# Editing a nanobody against the mRNA interferase RelE/StbE

The target, the bacterial mRNA interferase RelE/StbE: MSSYTIVLAFKAQKQLDKFSDHIATPILEAIANLAEDPRPSGCKKLKGRDGYRIRTGNYRIIYEIFDTDLVIDVVAVGHRKDIYE

The starting nanobody, numbered sequentially along the chain: QVQLQESGGGLVQAGGSLRLSCTTSGFNFKTDGVSWFRQAPGEEREFVGAIPRFIDRTDYADSVKGRFTISRDNAKNTFYLQMNSLKTEDTAVYYCAKGSYFFGPRGPSAYDYWGQGTQVTVSS

Structure prediction before any mutation:
């Protein structure tokens, strides 16, 4: 079992930068957990776009998995009302 | 442009303590952090530790765990490496580094930006 490297795409970094620290912290914890479990319980494959979605509270994390390179690219983070599937 | 500069190195007796600083500039996002590495003469750069931003998910090399602590002061754009209970084998040039990765890699090839290094010498 190999640990994945996590990259935050520019859009995701901008979105996280706008959150207060207490909002960003649990989101970043959920993102970090993907390194050991890229398809955790409760993740869903997105319909109509590449990638997967996990949730933490009212926030959604959109990411792509590259199993060959052991890389996860977090492409977007936002409130569930602002993020499609 | 990303810049990193280490400071605080010096000569210290075994069993002593020393705090290194890594002053940063050009970091564009609050999610950006640093990792600490060290290199003894004739050796490859060795991972010392990292702390991702805003989460309590510290990662330390086994050789320093319990003795070294990484912290940060976001208002000063500075990261710290507190080194306690120093041993002669801790003698090395210490570097802070930044890569494009949020989490995961301990290898120095994963890091794009490096400081100049600061020498730590632990005498018996």
């Amino acid at each position: 079992m190999s640990s994945y490297t996590i990259v935050l795409a520019f859009k995701a970094q901008k979105q996280l930068d706008k959150f207060s620290d207490h909002i960003a912290t649990p989101i970043l914890e959920a993102i970090a957990n993907l390194a050991e479990d890229p398809r955790p319980s409760g993740c869903k494959k997105l319909k109509g776009r590449d990638g997967y979605r996990i949730r933490t509270g009212n926030y959604r994390i959109i990411y792509e998995i590259f199993d060959t390179d052991l890389v996860i690219d977090v492409v977007a983070v936002g409130h569930r009302k602002d993020i499609y599937e | 442009q990303v810049q990193l500069q280490e400071s605080g190195g010096g000569l210290v007796q075994a069993g002593g303590s020393l705090r290194l600083s890594c002053t940063t500039s050009g970091f564009n996002f609050k999610t950006d952090g640093v990792s600490w590495f060290r290199q003894a003469p004739g050796e490859e750069r060795e991972f010392v530790g990292a702390i991702p931003r805003f989460i309590d998910r510290t990662d330390y090399a086994d050789s320093v765990k319990g003795r070294f602590t990484i912290s940060r002061d976001n208002a000063k754009n500075t990261f710290y490496l507190q080194m306690n209970s120093l041993k002669t084998e801790d003698t090395a040039v210490y570097y802070c580094a930044k890569g494009s990765y949020f989490f995961g890699p301990r290898g120095p090839s994963a890091y794009d930006y490096w400081g100049q290094g600061t020498q730590v010498t632990v005498s018996s």

All structures and all effects of edits were computed predictions, and none was measured.

1. The edit p.Phe103Asp, in CDR3, made predicted binding much weaker than in the starting design. Binder Phe103 had lain against target Ile6 and Ala35, with its backbone hydrogen-bonded to that of Ile6. The variant could not be placed reliably, perhaps because burying a carboxylate beside these nonpolar residues strips it of water without supplying a charged partner.

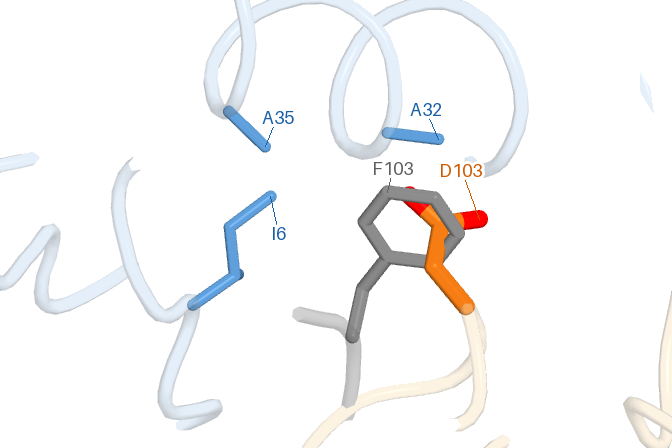
The edit p.Phe103Asp, with the old side chain in gray, the new one in orange, and target Ile6, Ala32 and Ala35 in blue. Only one of the repeated predictions is pictured each time, with dashes for its possible hydrogen bonds; some don't hold up in repeat predictions, and the text doesn't count them.

2. With p.Arg57Asn, in CDR2 of the starting design, computed binding went down. Binder Arg57 had formed a salt bridge with target Glu29, touched Ala32 and hydrogen-bonded to Asn33. Asparagine is neutral and probably too short to reach across this stretch of helix, although the variant's pose was uncertain.

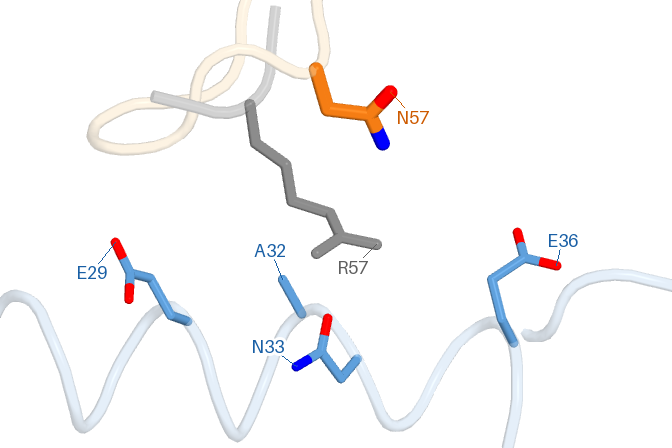
The edit p.Arg57Asn beside target Glu29, Ala32, Asn33 and Glu36.

3. The CDR3 edit p.Phe102Asp was strongly disfavored by the calculation. In the starting design, Phe102 nestled among target Ile6, Leu8, Leu28, Ile31 and Ala32, while its backbone paired with that of Ile6. No dependable pose emerged with aspartate, a small, charged residue that seemed poorly suited to this hydrophobic patch between strand and helix.

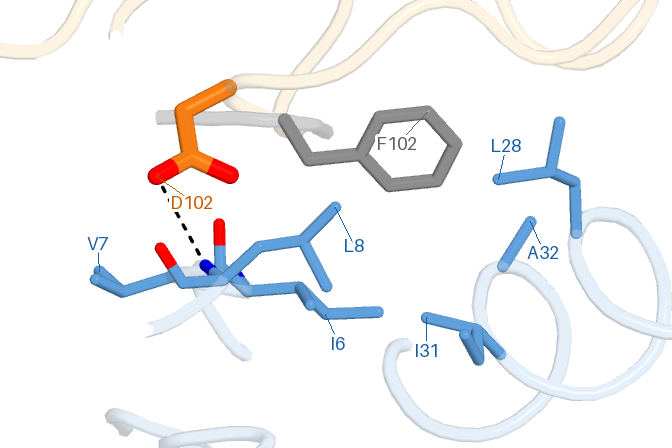
The edit p.Phe102Asp with target Ile6, Val7, Leu8, Leu28, Ile31 and Ala32.

4. Also in CDR3, p.Tyr101Arg was predicted to be very harmful. The ring of binder Tyr101 had rested on Thr5 and Val7 of the target's strand. A flexible, charged side chain may have covered that surface less well, but the modelled complex was too uncertain to show this.

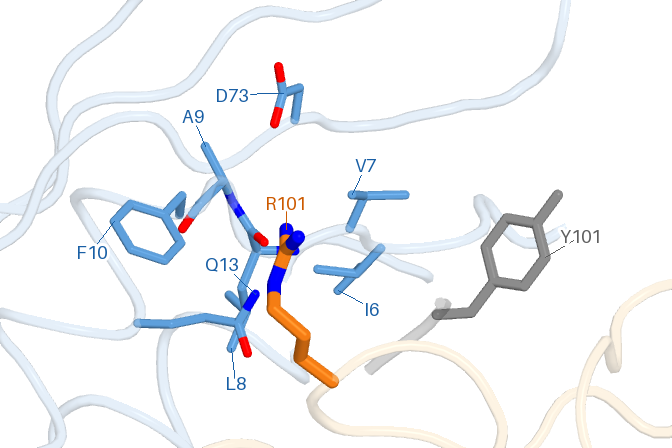
The p.Tyr101Arg variant laid onto the earlier pose, with target Ile6, Val7, Leu8, Ala9, Phe10, Gln13 and Asp73.

5. Predicted binding was weaker after p.Phe54Asp in CDR2. Binder Phe54 had contacted target Asp21 and Leu28, and the variant had no well-defined placement. Aspartate would plausibly give up the hydrophobic contact with Leu28 while bringing a like charge near Asp21.

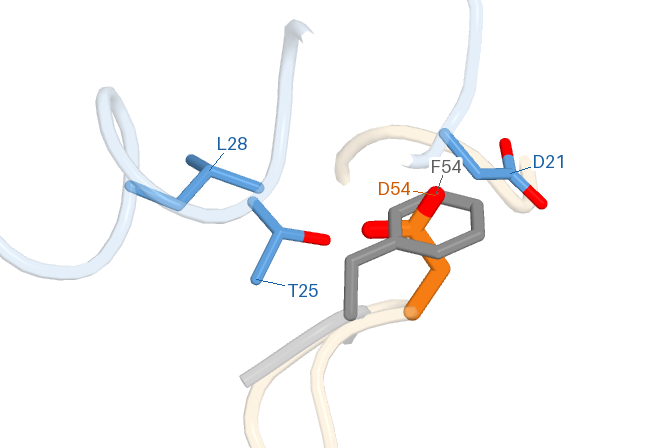
The p.Phe54Asp variant laid onto the earlier pose, with target Asp21, Thr25 and Leu28.

6. The CDR2 pair p.Asp56Arg + p.Arg57Leu was disfavored by the calculation, leaving the starting nanobody as the best design so far. Binder Asp56 had only grazed target Glu29, whereas Arg57 had made polar bonds to Glu29 and Asn33 that a leucine side chain cannot form. The new contacts could not be assigned, and the effects of the two edits could not be separated.

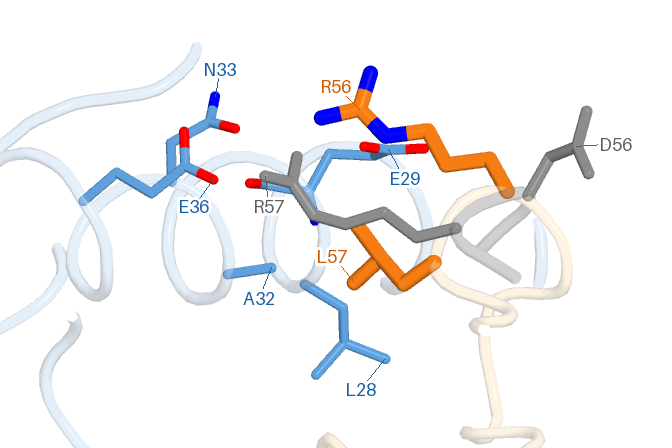
The p.Asp56Arg + p.Arg57Leu variant laid onto the earlier pose, with target Leu28, Glu29, Ala32, Asn33 and Glu36.

7. The CDR3 edit p.Phe103Leu made predicted binding stronger and was carried forward. Leucine kept the backbone hydrogen bond and the packing with target Ile6, but lay against Ala32 in place of Ala35. Binder Thr31 also gained contact with target Leu28. Set beside the aspartate result, this suggested that the site suited a nonpolar side chain, with leucine fitting better than a ring.

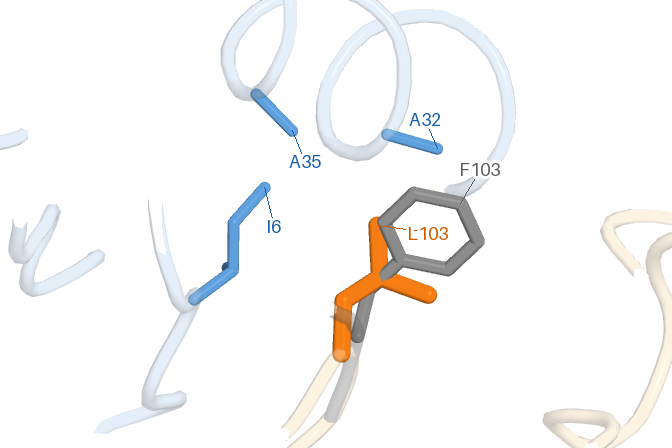
The edit p.Phe103Leu beside target Ile6, Ala32 and Ala35.

8. With p.Phe54Leu added in CDR2, computed binding went up, giving a new best design so far. Leucine retained the contact with target Leu28 and, in this model, dropped the one with Asp21. A smaller hydrophobic side chain was apparently enough to cover Leu28 and may have sat more easily against the helix.

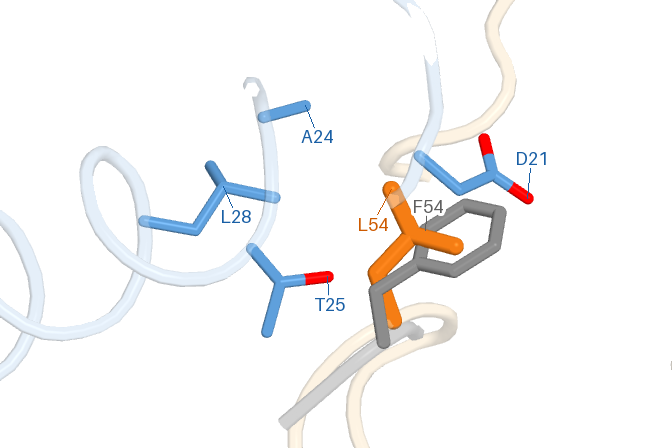
The edit p.Phe54Leu with target Asp21, Ala24, Thr25 and Leu28.

9. At the neighboring position, p.Ile55His was predicted to be very harmful. Binder Ile55 had packed against Leu28 and Glu29 on the target's helix. Histidine gave no trustworthy pose, possibly because its flat, polar ring was a poor substitute for a branched hydrocarbon.

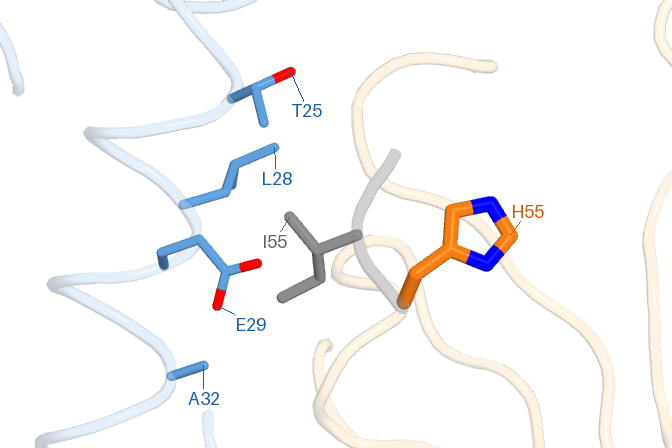
The p.Ile55His variant laid onto the earlier pose, with target Thr25, Leu28, Glu29 and Ala32.

10. The calculation strongly disfavored p.Ile55Asn. Asparagine is closer to isoleucine in size, but its amide needs hydrogen-bond partners that the side chain of target Leu28 cannot offer. That mismatch was a likely cause, although the variant's placement remained unresolved.

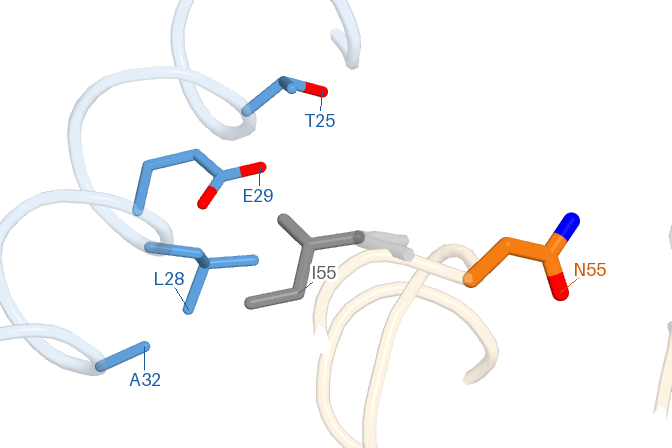
The p.Ile55Asn variant laid onto the earlier pose, with target Thr25, Leu28, Glu29 and Ala32.

11. After p.Ile55Ala, computed binding fell sharply, again without a reliable pose. Alanine adds no polarity, but it removes most of the side chain that had met target Leu28 and Glu29. Together, the three replacements suggested that this position needed nonpolar bulk, and binder Ile55 was retained.

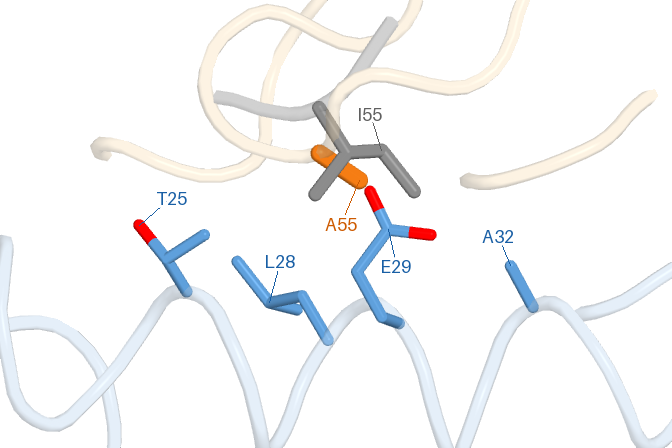
The edit p.Ile55Ala beside target Thr25, Leu28, Glu29 and Ala32.

12. The CDR3 edit p.Tyr101Phe was predicted to be helpful and was kept. Tyrosine had rested on target Thr5 and Val7, whereas phenylalanine only brushed Thr5, Ile6 and Val7. These lighter contacts did not explain the gain, though the edit preserved the neutral ring that arginine had lacked.

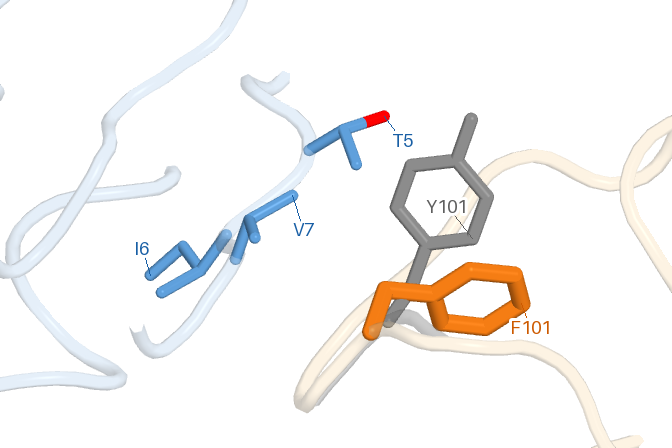
The edit p.Tyr101Phe with target Thr5, Ile6 and Val7.

13. With p.Asp56Gly in CDR2, predicted binding was much weaker than in the best design so far. Both residues made only glancing contact with target Glu29, while elsewhere binder Thr31 lost contact with target Leu16. The local contacts offered little explanation, but glycine's flexibility may have loosened the loop carrying binder Ile55 and Arg57.

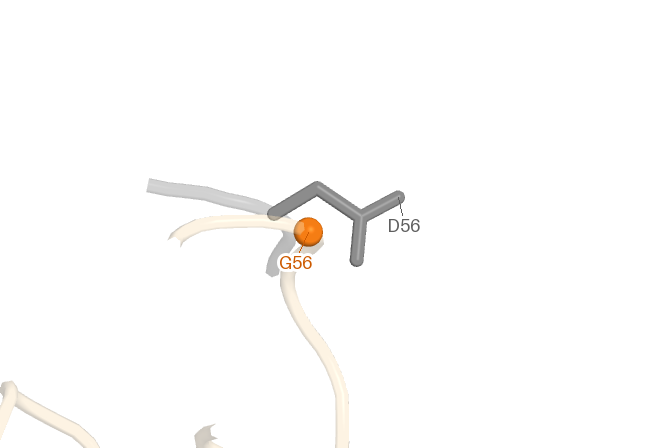
The edit p.Asp56Gly, with no target residue close enough to be drawn.

14. The pair p.Phe29Lys + p.Tyr111Met, in CDR1 and CDR3 respectively, was favored by the calculation, and both edits were carried forward. Binder Phe29 had lain against target Phe10, Gln13, Lys14 and Asp17. Lys29 made no lasting contact, and neither did the old or new residue at 111. Nearby, binder Asn28 gained a hydrogen bond to target Asp17, while binder Lys30 gave up its backbone hydrogen bond and packing with Asp17 and settled against Asp21 and Ala24. Binder Thr31 lost contact with target Leu16. This rearrangement of CDR1 may have produced the gain, but neither edit could be credited alone.

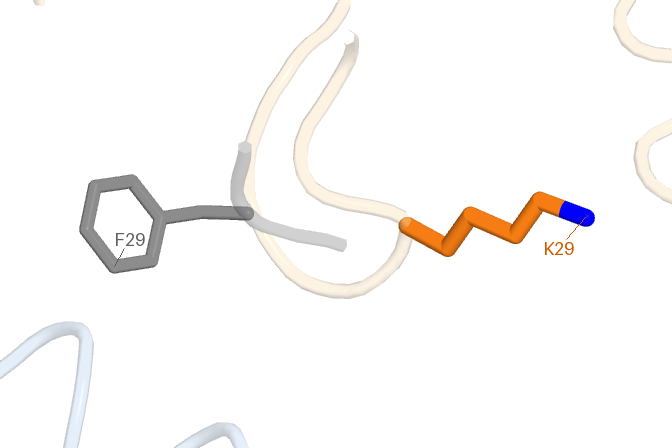
The edit p.Phe29Lys, with the old binder laid onto the new pose and no target residue close enough to be drawn.

15. Computed binding went down with p.Leu103Gly, which was not kept. The backbone bond to target Ile6 and the packing against Ile6 and Ala32 gave way to faint contacts with Ser3, Tyr4, Thr5 and Ala35. Binder Phe101 took up backbone pairing with Ile6 and touched Ile6 and Leu8, but binder Phe102 lost target Leu8, Leu28 and Ile31. The leucine therefore seemed to help hold CDR3 in register, keeping its neighbor on the hydrophobic patch.

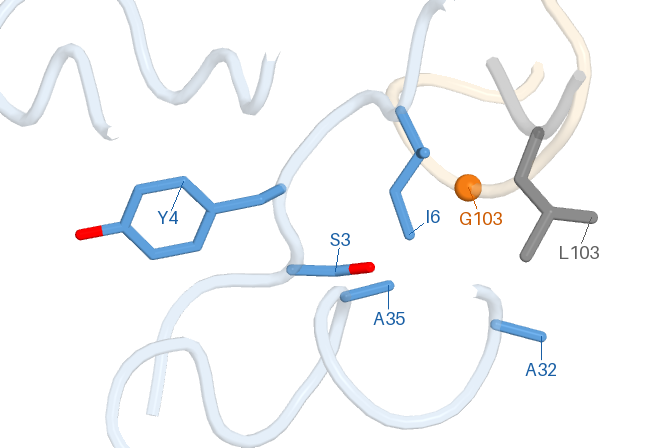
The edit p.Leu103Gly with target Ser3, Tyr4, Ile6, Ala32 and Ala35.

16. In CDR2, p.Arg53Trp + p.Leu54Phe was predicted to be very harmful. Neither residue at binder position 53 engaged the target consistently. Binder Leu54 by then touched target Asp21 and Leu28; phenylalanine added Ala24 and Thr25, while binder Lys30 lost its packing against Asp21. The ring may have crowded this spot, in keeping with design 8, but the tryptophan could also have contributed.

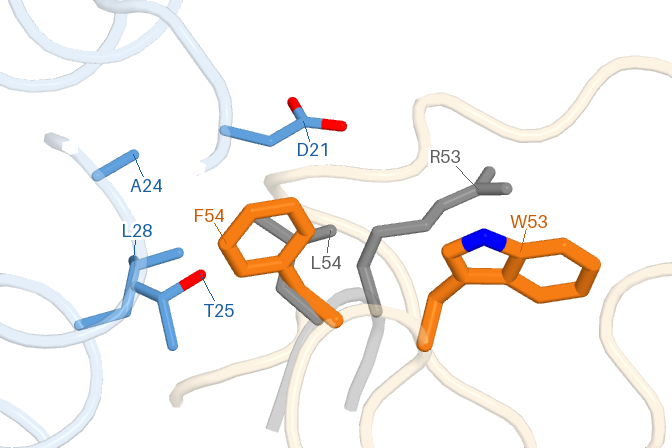
The edits p.Arg53Trp + p.Leu54Phe with target Asp21, Ala24, Thr25 and Leu28.

17. The edit p.Arg57Gln left predicted binding about the same, and the best design so far kept its arginine. Glutamine only skimmed target Ala32 and Asn33, without the salt bridge to Glu29 or the hydrogen bond to Asn33, and binder Lys30 lost its packing against target Asp21. The arginine's polar bonds thus appeared dispensable here. Glutamine's extra length might explain why it fared better than asparagine, although the two were tried in different backgrounds.

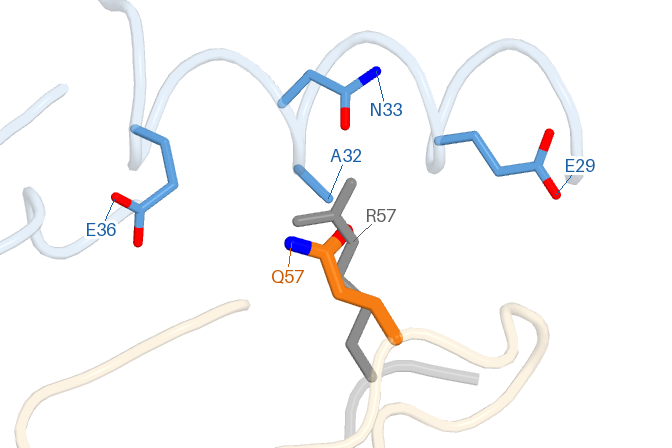
The edit p.Arg57Gln beside target Glu29, Ala32, Asn33 and Glu36.

18. With p.Lys30Phe + p.Arg57Leu, in CDR1 and CDR2, computed binding dropped steeply. Binder Lys30 had touched target Asp21 and Ala24, formed a salt bridge with Asp21 and hydrogen-bonded to the backbone of Phe19. Phenylalanine lost these polar bonds and spread over Leu16, Asp17, Asp21, Ala24 and Leu28. Binder Leu57 scarcely reached target Ala32, while binder Leu54 gained contact with target Ala24 and Thr25. Broader packing apparently did not repay the lost polar interactions, though each edit's share was unknown.

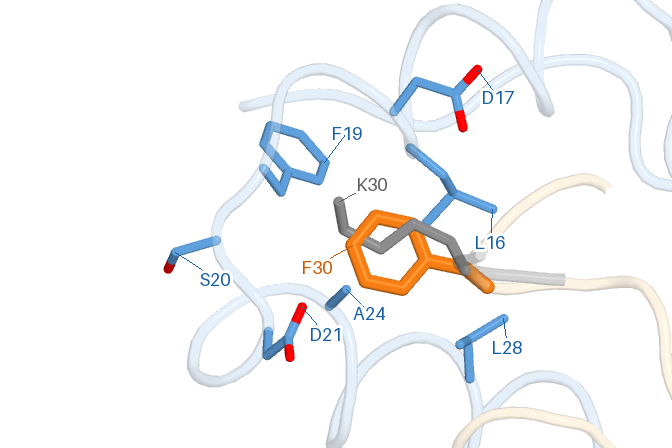
The edit p.Lys30Phe with target Leu16, Asp17, Phe19, Ser20, Asp21, Ala24 and Leu28.

Design 14 was the best overall, with much stronger predicted binding than the starting nanobody and a confidently modelled interface. It carried p.Phe29Lys + p.Phe54Leu + p.Tyr101Phe + p.Phe103Leu + p.Tyr111Met.

Its sequence: QVQLQESGGGLVQAGGSLRLSCTTSGFNKKTDGVSWFRQAPGEEREFVGAIPRLIDRTDYADSVKGRFTISRDNAKNTFYLQMNSLKTEDTAVYYCAKGSFFLGPRGPSAMDYWGQGTQVTVSS

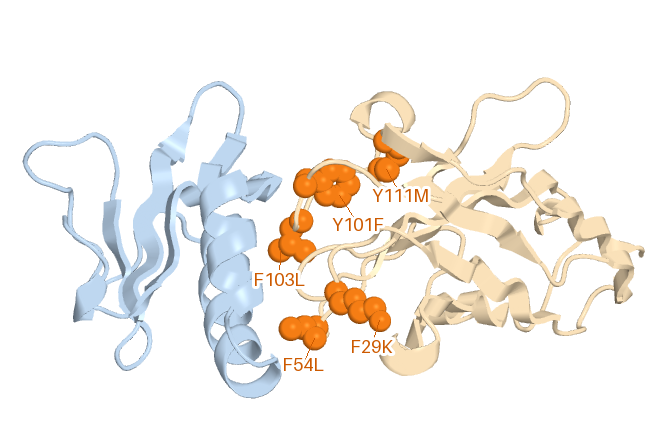
The whole final complex, with the target in pale blue, the binder in pale orange and side chains that differ from the start as orange spheres.

Against this target, the predictions favored a hydrophobic core with polar bonds at its edges. In CDR3, binder Phe102 and Leu103 paired with the backbone of target Ile6 and covered the nonpolar surface between strand and helix, with phenylalanine preferred beside them at 101. In CDR2, binder Leu54 and Ile55 covered target Leu28. Leucine was favored over phenylalanine at both 54 and 103, suggesting that fit mattered more than size.

At the edges, the favored design had binder Asn28 bonded to target Asp17, and binder Lys30 to target Asp21 and the Phe19 backbone, although neither position was edited alone. Binder position 57 accepted a long polar side chain, either arginine or glutamine.

The predictions disfavored aspartate at binder positions 54, 102 and 103, arginine at 101, asparagine at 57, small or polar residues at 55, and glycine at 56 or 103. They also went against the paired edits that put aromatic rings at 30 or at 53 and 54, even though those designs made broader contact with the target's helix.